The target is a ferredoxin from Cyanophyceae, which may be only one domain of the protein: MNSSPIRQVFVCQHLTCSKDGAAKVLATLQQQKIVNVSIKACGCLGLCGSGPIVVVFPDNVYYWHVTPKKALAIIETHLLGNVEIPSMMHPRLHPN
The starting binder is a nanobody, numbered sequentially along its chain: EVQLVESGGGLVQAGGSLRLSCVASGINISDHPLAWYRQPPGNERDWVATIIKHVPDYADSVKGRFTVSRDNAKNTLYLQMNSLEPEDTATYYCWDLLYNIWGQGTLVTVSS

Here is the predicted structure of the unmutated complex.
Amino acid sequence: MNSSPIRQVFVCQHLTCSKDGAAKVLATLQQQKIVNVSIKACGCLGLCGSGPIVVVFPDNVYYWHVTPKKALAIIETHLLGNVEIPSMMHPRLHPN
Amino acid sequence: EVQLVESGGGLVQAGGSLRLSCVASGINISDHPLAWYRQPPGNERDWVATIIKHVPDYADSVKGRFTVSRDNAKNTLYLQMNSLEPEDTATYYCWDLLYNIWGQGTLVTVSS
């Protein structure tokens, strides 16, 4: 039986946009320990107006405009269920 | 050992061009979000450009003059700098956002 994939999740924010949104998203993700998943803050990626952004590696998936409710969906569907959420993906980084 | 090493800096006259390289060793950077920053003398580091997947983004002050790219076969990030101005004088750094690793920097001096 294959084990769950190892993942690194980063919560990134713009320094010039909303100062509170990314912290709530990070806290929401960190409330639940998930086997083989680490969750960290990261700095500005230069994607002004797209934050908060949640990045999942090695999956290479970038979610944008993430709220605490969307963060719960990422936990349940992507991190626990191993199913990506295309409707929440950043459109410039995930065309189609 | 994981390292990022910048090269290609130097002294150039205004209007000139330079191409900076950032070579990674100890990691494969082809899928990583990568950025160029610069630190003018006596100032803070300023964002210059980011490349995520194959999508570049630029600071307004360099847009149209600078081009970021990567060569996955050579594990290298590039910054092509054209139409250089004295205000572009700075130490240029590459940054791997996934591993949070910075290079040591390469100095670019643009004379008037």
């Amino acid at each position: 039986m294959n084990s769950s994939p190892i993942r690194q999740v980063f919560v990134c924010q713009h320094l010039t946009c909303s100062k509170d949104g990314a912290a709530k998203v990070l806290a929401t993700l960190q409330q639940q320990k998930i086997v083989n998943v680490s969750i960290k803050a990261c700095g500005c990626l230069g994607l002004c107006g797209s934050g908060p952004i949640v990045v999942v590696f090695p999956d290479n998936v970038y979610y944008w405009h993430v709220t605490p409710k969307k963060a719960l969906a990422i936990i349940e569907t992507h991190l626990l269920g191993n199913v990506e959420i295309p409707s929440m993906m950043h459109p410039r980084l995930h065309p189609n | 050992e994981v390292q990022l090493v910048e090269s290609g800096g130097g002294l150039v006259q205004a209007g000139g061009s330079l191409r900076l390289s950032c070579v990674a060793s100890g990691i494969n950077i082809s899928d990583h979000p990568l950025a160029w920053y610069r630190q003018p003398p006596g100032n803070e580091r300023d964002w210059v450009a980011t490349i995520i997947k194959h999508v570049p983004d630029y600071a307004d002050s360099v847009k149209g003059r600078f081009t970021v790219s990567r060569d996955n076969a050579k594990n290298t990030l590039y910054l092509q700098m054209n139409s250089l101005e004295p205000e572009d004088t700075a130490t240029y750094y590459c940054w791997d956002l996934l591993y949070n690793i910075w290079g040591q920097g390469t100095l670019v001096t643009v004379s008037s």
Every structure and outcome below was computed, not measured; the effects are what a predictive model expects, and real binding may differ.

The first candidate carried K53S. K53 sat in the binder's CDR2, where its side chain hydrogen-bonded to the backbone of the target's N60 and lay against N60, Y62, L93 and H94. The K53S variant showed poorer predicted binding than the starting design, which stayed the best design so far. The model could not place S53 with confidence, so its new contacts are unknown. A likely reason is size: serine is too short to cover the surface that lysine had spanned.

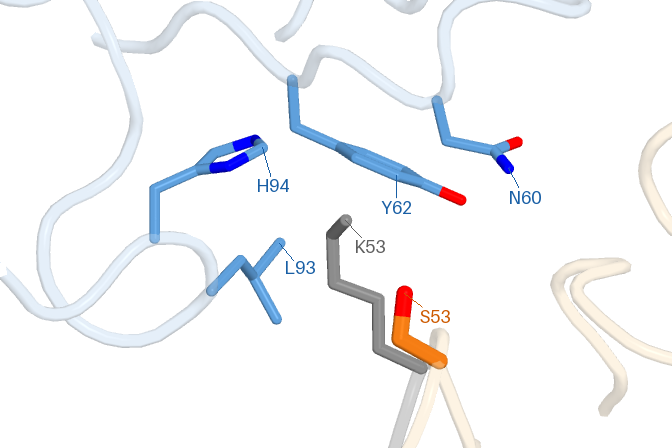
Close-up of K53S, with the old side chain in gray, the new one in orange and target residues N60, Y62, L93 and H94 in blue. In every panel, a dashed line is a polar contact in that particular model; only those that persist from model to model count as bonds in the text.

The second candidate tested K53R at the same CDR2 position, again starting from K53 with its hydrogen bond to the N60 backbone and its packing on N60, Y62, L93 and H94. Between K53R and the best design so far, the predicted binding advantage went to the variant, and R53 was carried forward. Its side chain kept all of those contacts and added a hydrogen bond to the backbone of L93. Arginine keeps the positive charge and has more hydrogen-bonding groups than lysine, which probably helped.

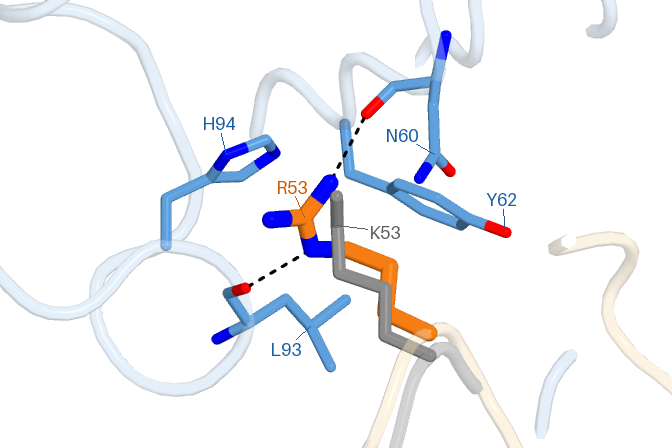
Close-up of K53R beside target residues N60, Y62, L93 and H94.

Next came a pair of CDR2 replacements, I52R and R53S. In the best design so far, I52 packed against the target's L45, L47, Y62 and L93, while R53 hydrogen-bonded to the backbones of N60 and L93 and lay on N60, Y62, L93 and H94. The predicted grip of the I52R, R53S variant on the target loosened greatly, and the pair was dropped. Neither new side chain could be placed reliably. Putting a charge where a nonpolar side chain had met a largely nonpolar surface may have been costly, though the two replacements were not tested apart.

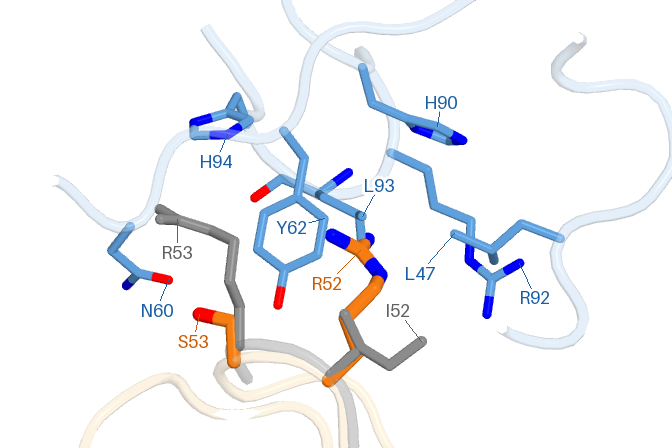
Close-up of I52R and R53S, laid onto the earlier design's pose, with target residues L47, N60, Y62, H90, R92, L93 and H94.

The following candidate joined I52Y in CDR2 to L98I in CDR3. I52 still packed on L45, L47, Y62 and L93; L98 lay against F10 and F57 of the target. Variant I52Y, L98I was predicted to be affinity-preserving, about level with the best design so far, which was kept. Y52 held all the contacts of I52 and added a side-chain hydrogen bond to the L45 backbone, and I98 still covered F10 and F57. Elsewhere, the binder's Y37 gained a hydrogen bond to the C44 backbone and W47 met C44, but R53 lost H94, and P33 exchanged L45 for Y62. These gains and losses may roughly cancel.

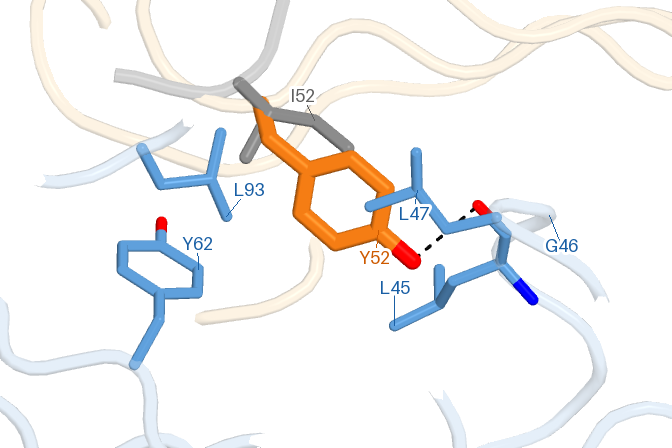
Close-up of I52Y near target residues L45, G46, L47, Y62 and L93.

Two CDR1 replacements followed, P33A and L34Q. P33 packed on the target's L45 and F57, whereas L34 had no steady contact with the target. Our model suggested that P33A with L34Q enhances recognition of the target, so both were carried forward. The whole binder shifted. A33 now only grazed L45 and Y62, and Q34 still made no steady contact. D31 gained a hydrogen bond from its backbone to N60, the Y37 side chain bonded to the C44 backbone, and W47 packed on G46. In exchange, H32 left F57, and R53 lost its packing on Y62 and H94. The smaller alanine may have let the binder settle differently, but the share owed to L34Q is unknown.

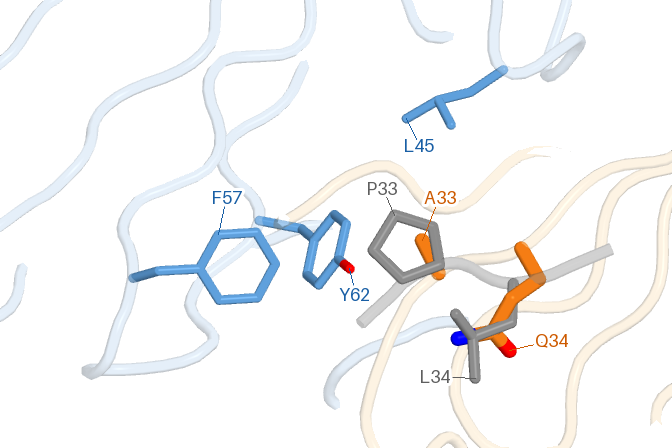
Close-up of P33A and L34Q near target residues L45, F57 and Y62.

Attention then moved to CDR3, with L97I and L98D together. L97 was packed among F10, C42, L45, V55 and F57 of the target, and its neighbor L98 lay on F57. The L97I, L98D variant showed much poorer predicted binding, and the best design so far stood. The model gave no trustworthy position for either new side chain. Aspartate's negative charge is a poor match for the aromatic F57, a plausible cause, although the effect of L97I cannot be separated from it.

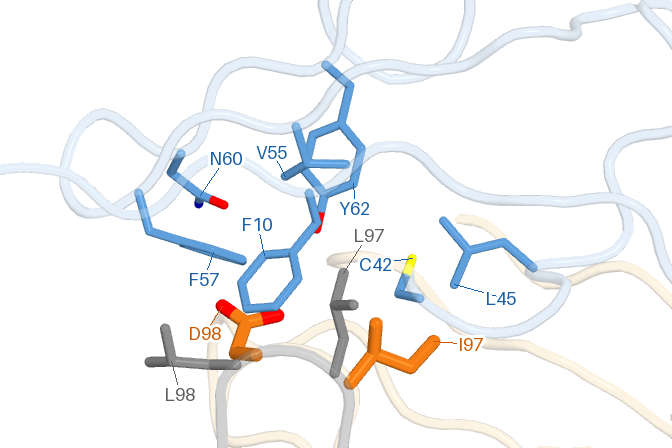
Close-up of L97I and L98D, laid onto the earlier design's pose, with target residues F10, C42, L45, V55, F57, N60 and Y62.

Another candidate combined D57R in CDR2 with W95Q and L97Y in CDR3. The D57 side chain hydrogen-bonded to the backbone of L47 and packed on that residue; W95 covered C42 and L45; L97 filled the space among F10, C42, L45, V55 and F57. With D57R, W95Q and L97Y set against the best design so far, the predicted binding advantage went to the latter. The binder shifted again. R57 came near the target's R92, Q95 found no steady contact, and Y97 touched only C44 and L45, with a side-chain hydrogen bond to the C44 backbone. R53 regained Y62 and H94, and H32 regained F57, but the hydrogen bonds from Y37 to C44 and from T50 to L45 disappeared, as did W47's packing on G46. Two positive charges close together, at R57 and R92, would be expected to repel, but the lost CDR3 packing may matter as much.

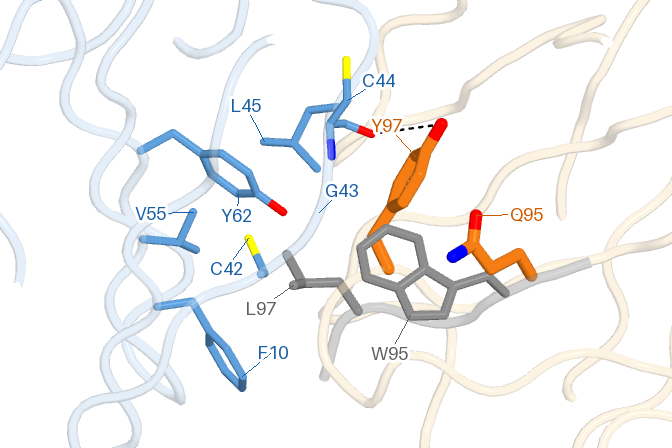
Close-up of L97Y and W95Q with target residues F10, C42, G43, C44, L45, V55 and Y62.

The next candidate returned to CDR2 with I52Y and P56D. In the shifted pose, I52 packed on Y62 and L93, and P56 had no steady contact. The predicted grip of the I52Y, P56D variant loosened, and neither replacement was kept. Y52 touched the same two residues as I52, and D56 came only lightly near R92. H32 gained F57 and V55 gained R92, yet R53 lost its hydrogen bond to the N60 backbone. That loss may contribute, but the contacts do not clearly explain the result.

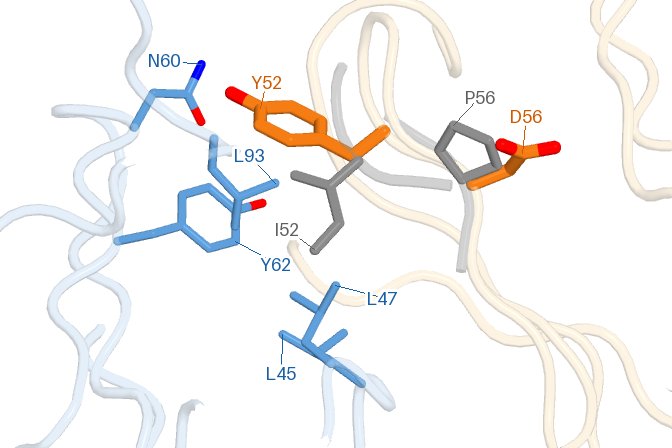
Close-up of I52Y and P56D with target residues L45, L47, N60, Y62 and L93.

Then R53I in CDR2 was paired with L97G in CDR3. R53's side chain held the backbones of N60 and L93 by hydrogen bonds, and L97 packed on F10, C42, L45, V55 and F57. Variant R53I, L97G was predicted to be strongly affinity-lowering, leaving the best design so far in place. No dependable contacts could be read for I53 or G97. Isoleucine's side chain cannot form hydrogen bonds, and glycine has no side chain with which to fill a nonpolar site; either loss could hurt, and the pair does not tell them apart.

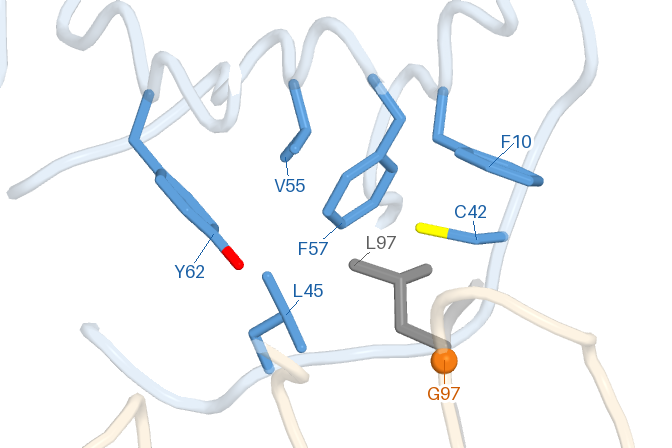
Close-up of L97G, laid onto the earlier design's pose, with target residues F10, C42, L45, V55, F57 and Y62.

V55A and L97Y came next. V55, in CDR2, packed on the target's L93, while L97 kept its place among F10, C42, L45, V55 and F57 of the target. Our model suggested that V55A with L97Y severely hinders recognition of the target, and the candidate was set aside. Neither replacement settled into a reliable position. Alanine offers less nonpolar surface than valine, and tyrosine brings a bulky ring with a polar hydroxyl to a mostly nonpolar site, so both changes are suspects.

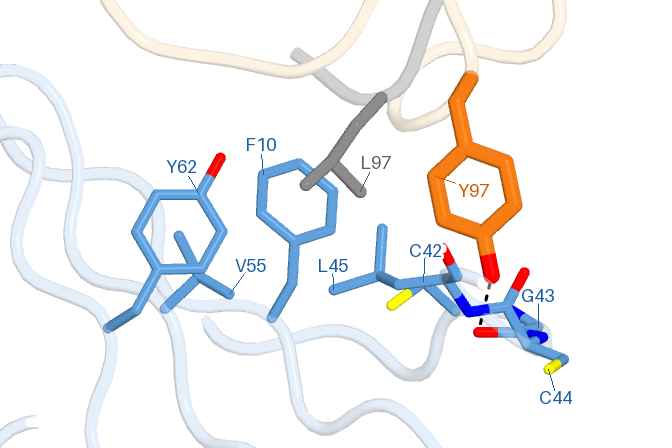
Close-up of L97Y with target residues F10, C42, G43, C44, L45, V55 and Y62.

A triple candidate followed: D57V, L97F and L98S. D57 held the L47 backbone through its side chain and packed on L47, L97 packed on F10, C42, L45, V55 and F57, and L98 lay on F57. The D57V, L97F, L98S variant showed far poorer predicted binding, so none of the three went forward. V57 still packed on L47 but lost the hydrogen bond. F97 kept every contact of L97 and added C12, while S98 only brushed Q8 and F57. R53 also regained Y62. Serine's small, polar side chain is a weak substitute for leucine against F57, which may explain part of the drop.

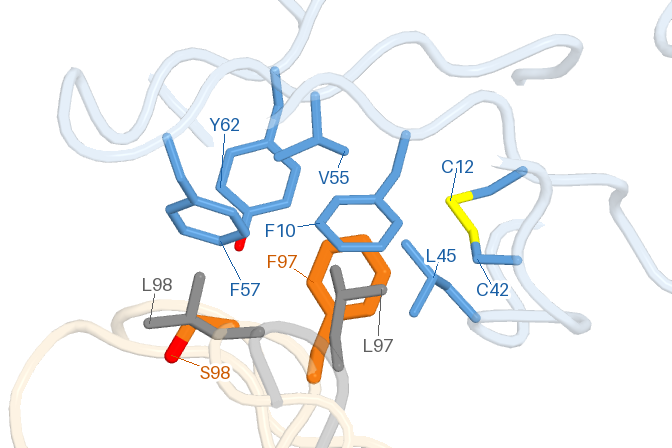
Close-up of L97F and L98S with target residues F10, C12, C42, L45, V55, F57 and Y62.

The next pair was I52T in CDR2 and L98M in CDR3. I52 packed on Y62 and L93; L98 packed on F57. Comparing I52T, L98M with the best design so far, the model gave the binding advantage to the variant, and both replacements were carried forward. T52 and M98 touched the same target residues as their predecessors. Around them, W47 gained C44, and R53 gained packing on Y62 and a hydrogen bond to H94, while R53 lost its bond to the N60 backbone and T50 its bond to the L45 backbone. Methionine remains nonpolar, which suits F57, but the contacts do not show which replacement brought the gain.

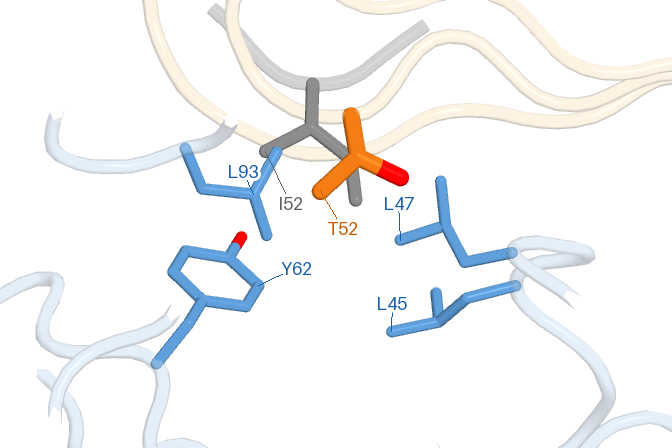
Close-up of I52T with target residues L45, L47, Y62 and L93.

D31T in CDR1 and T52L in CDR2 were then tried together. D31 hydrogen-bonded to the target's N60 through both its backbone and its side chain, and T52 packed on Y62 and L93. The predicted grip of the D31T, T52L variant loosened, and the best design so far was retained. L52 reached L45 and L47 as well as Y62 and L93, but T31 merely skimmed F57 and N60. T50 regained its bond to the L45 backbone, and R53 its bond to the N60 backbone and its packing on H94. Lost were R53's hydrogen bond to H94, H54's bond to the R92 backbone and W47's contact with C44. Losing D31's hydrogen bonds may have outweighed the wider packing of leucine.

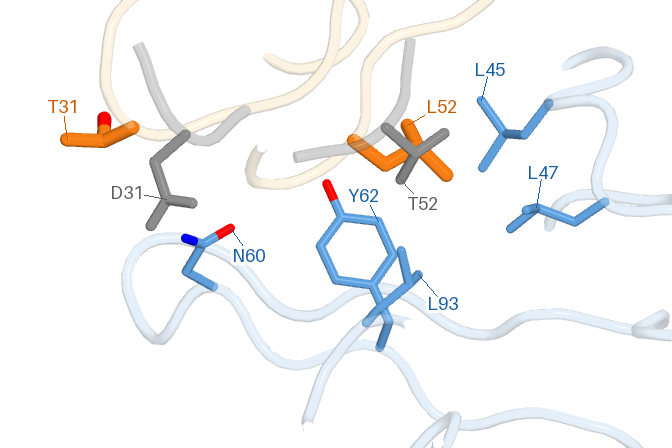
Close-up of T52L and D31T with target residues L45, L47, N60, Y62 and L93.

A related candidate used D31S with T52Y. As before, D31 bonded to N60 through backbone and side chain, and T52 packed on Y62 and L93. Variant D31S, T52Y was predicted to be strongly affinity-lowering and was not kept. S31 lay only loosely near F57 and N60. Y52 packed on L45, L47, Y62 and L93 and bonded to the L45 backbone; T50 and R53 regained their bonds to the L45 and N60 backbones. However, R53 no longer packed on L93, H54 lost its bond to the R92 backbone, and D57 left G46. The missing D31 hydrogen bonds are again a plausible cause, though T52Y may share it.

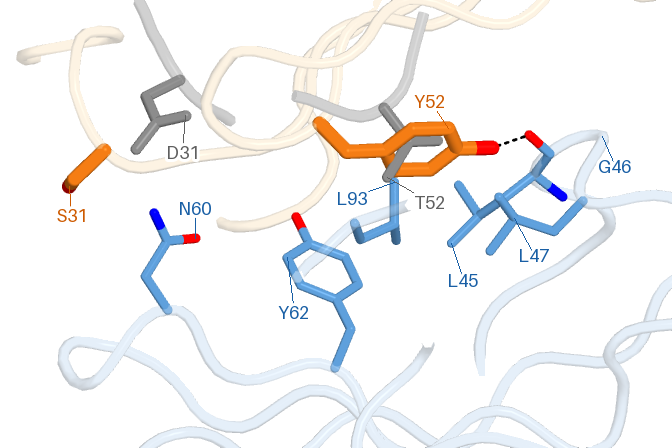
Close-up of T52Y and D31S with target residues L45, G46, L47, N60, Y62 and L93.

Three replacements came together next: I29L in CDR1, with T50S and T52I in CDR2. I29 had no steady contact, T50 packed on L45, and T52 packed on Y62 and L93. Our model suggested that I29L, T50S and T52I together enhance recognition of the target, and all three were carried forward. L29 still made no steady contact. S50's side chain hydrogen-bonded to the L45 backbone, and I52, the residue originally found there, packed on L45, L47, Y62 and L93. H32 gained F57, A33 gained Y62, and R53 regained the N60 backbone, at the cost of R53's bond to H94 and H54's contacts with R92 and P95. Isoleucine's larger nonpolar surface probably helped, but the three were never separated.

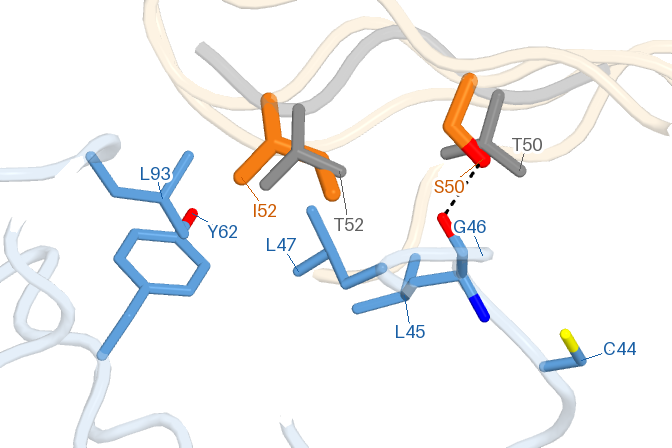
Close-up of T52I and T50S with target residues C44, L45, G46, L47, Y62 and L93.

Another triple put I52T and R53L in CDR2 alongside L97P in CDR3. I52 packed on L45, L47, Y62 and L93; R53 bonded to the N60 and L93 backbones and packed on Y62, L93 and H94; L97 packed on F10, C42, L45, V55 and F57. The I52T, R53L, L97P variant showed much poorer predicted binding, and the best design so far was unchanged. T52 kept only Y62 and L93, L53 packed on N60 and Y62 without hydrogen bonds, and P97 kept only L45. M98 gained F10 and V55, but D31's side-chain bond to N60 was lost, along with A33's contact with Y62 and W47's with C44. The shrunken packing at 97 and the missing hydrogen bonds at 53 are both likely contributors.

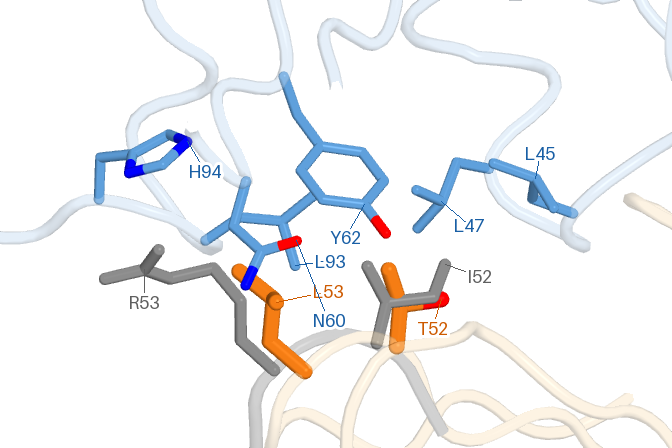
Close-up of R53L and I52T with target residues L45, L47, N60, Y62, L93 and H94.

The overall best was therefore the design carrying I29L, T50S and T52I on top of the earlier accepted replacements, predicted to bind far better than the start: EVQLVESGGGLVQAGGSLRLSCVASGINLSDHAQAWYRQPPGNERDWVASIIRHVPDYADSVKGRFTVSRDNAKNTLYLQMNSLEPEDTATYYCWDLMYNIWGQGTLVTVSS

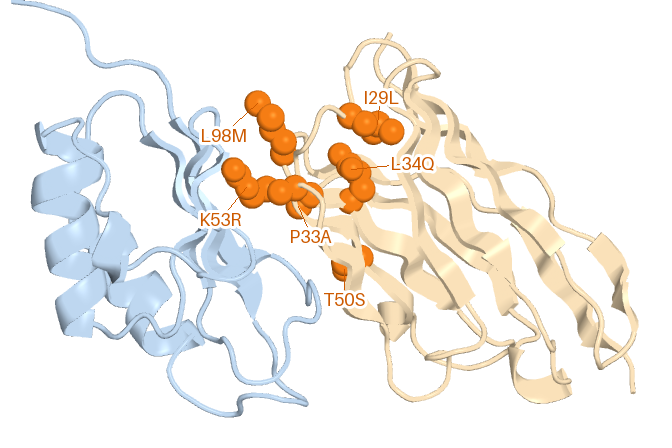
The whole final complex, with the target in pale blue, the binder in pale orange and the side chains that differ from the start as orange spheres.

The predictions favor a binder that meets this ferredoxin with a nonpolar core edged by hydrogen bonds. At 97, leucine fits among F10, C42, L45, V55 and F57; every candidate that replaced it fell behind, though always with other changes present. At 98, a nonpolar side chain suits F57: methionine sits in the final design, isoleucine appeared in a candidate that held level, and aspartate and serine appeared only in large losses.

Position 53 gives the clearest lesson, because two replacements were tested alone. A long, positively charged side chain is favored beside N60, Y62, L93 and H94, with arginine ahead of lysine and serine behind both. Position 52 is less settled. Isoleucine and threonine both appeared in improved designs, tyrosine gave mixed results, and arginine appeared only in a large loss; the final isoleucine packs broadly on L45, L47, Y62 and L93.

D31 is worth keeping for its hydrogen bonds to N60, and D57 for its bond to the L47 backbone, although neither was tested alone. At 50, a small side chain able to hydrogen-bond to the L45 backbone looks suitable, and alanine at 33 is compatible with the favored pose. The predictions advise against placing positive charge near R92, placing negative charge against F57, or trimming the side chain at 97. They also caution that added contacts at one position may not make up for losses at another.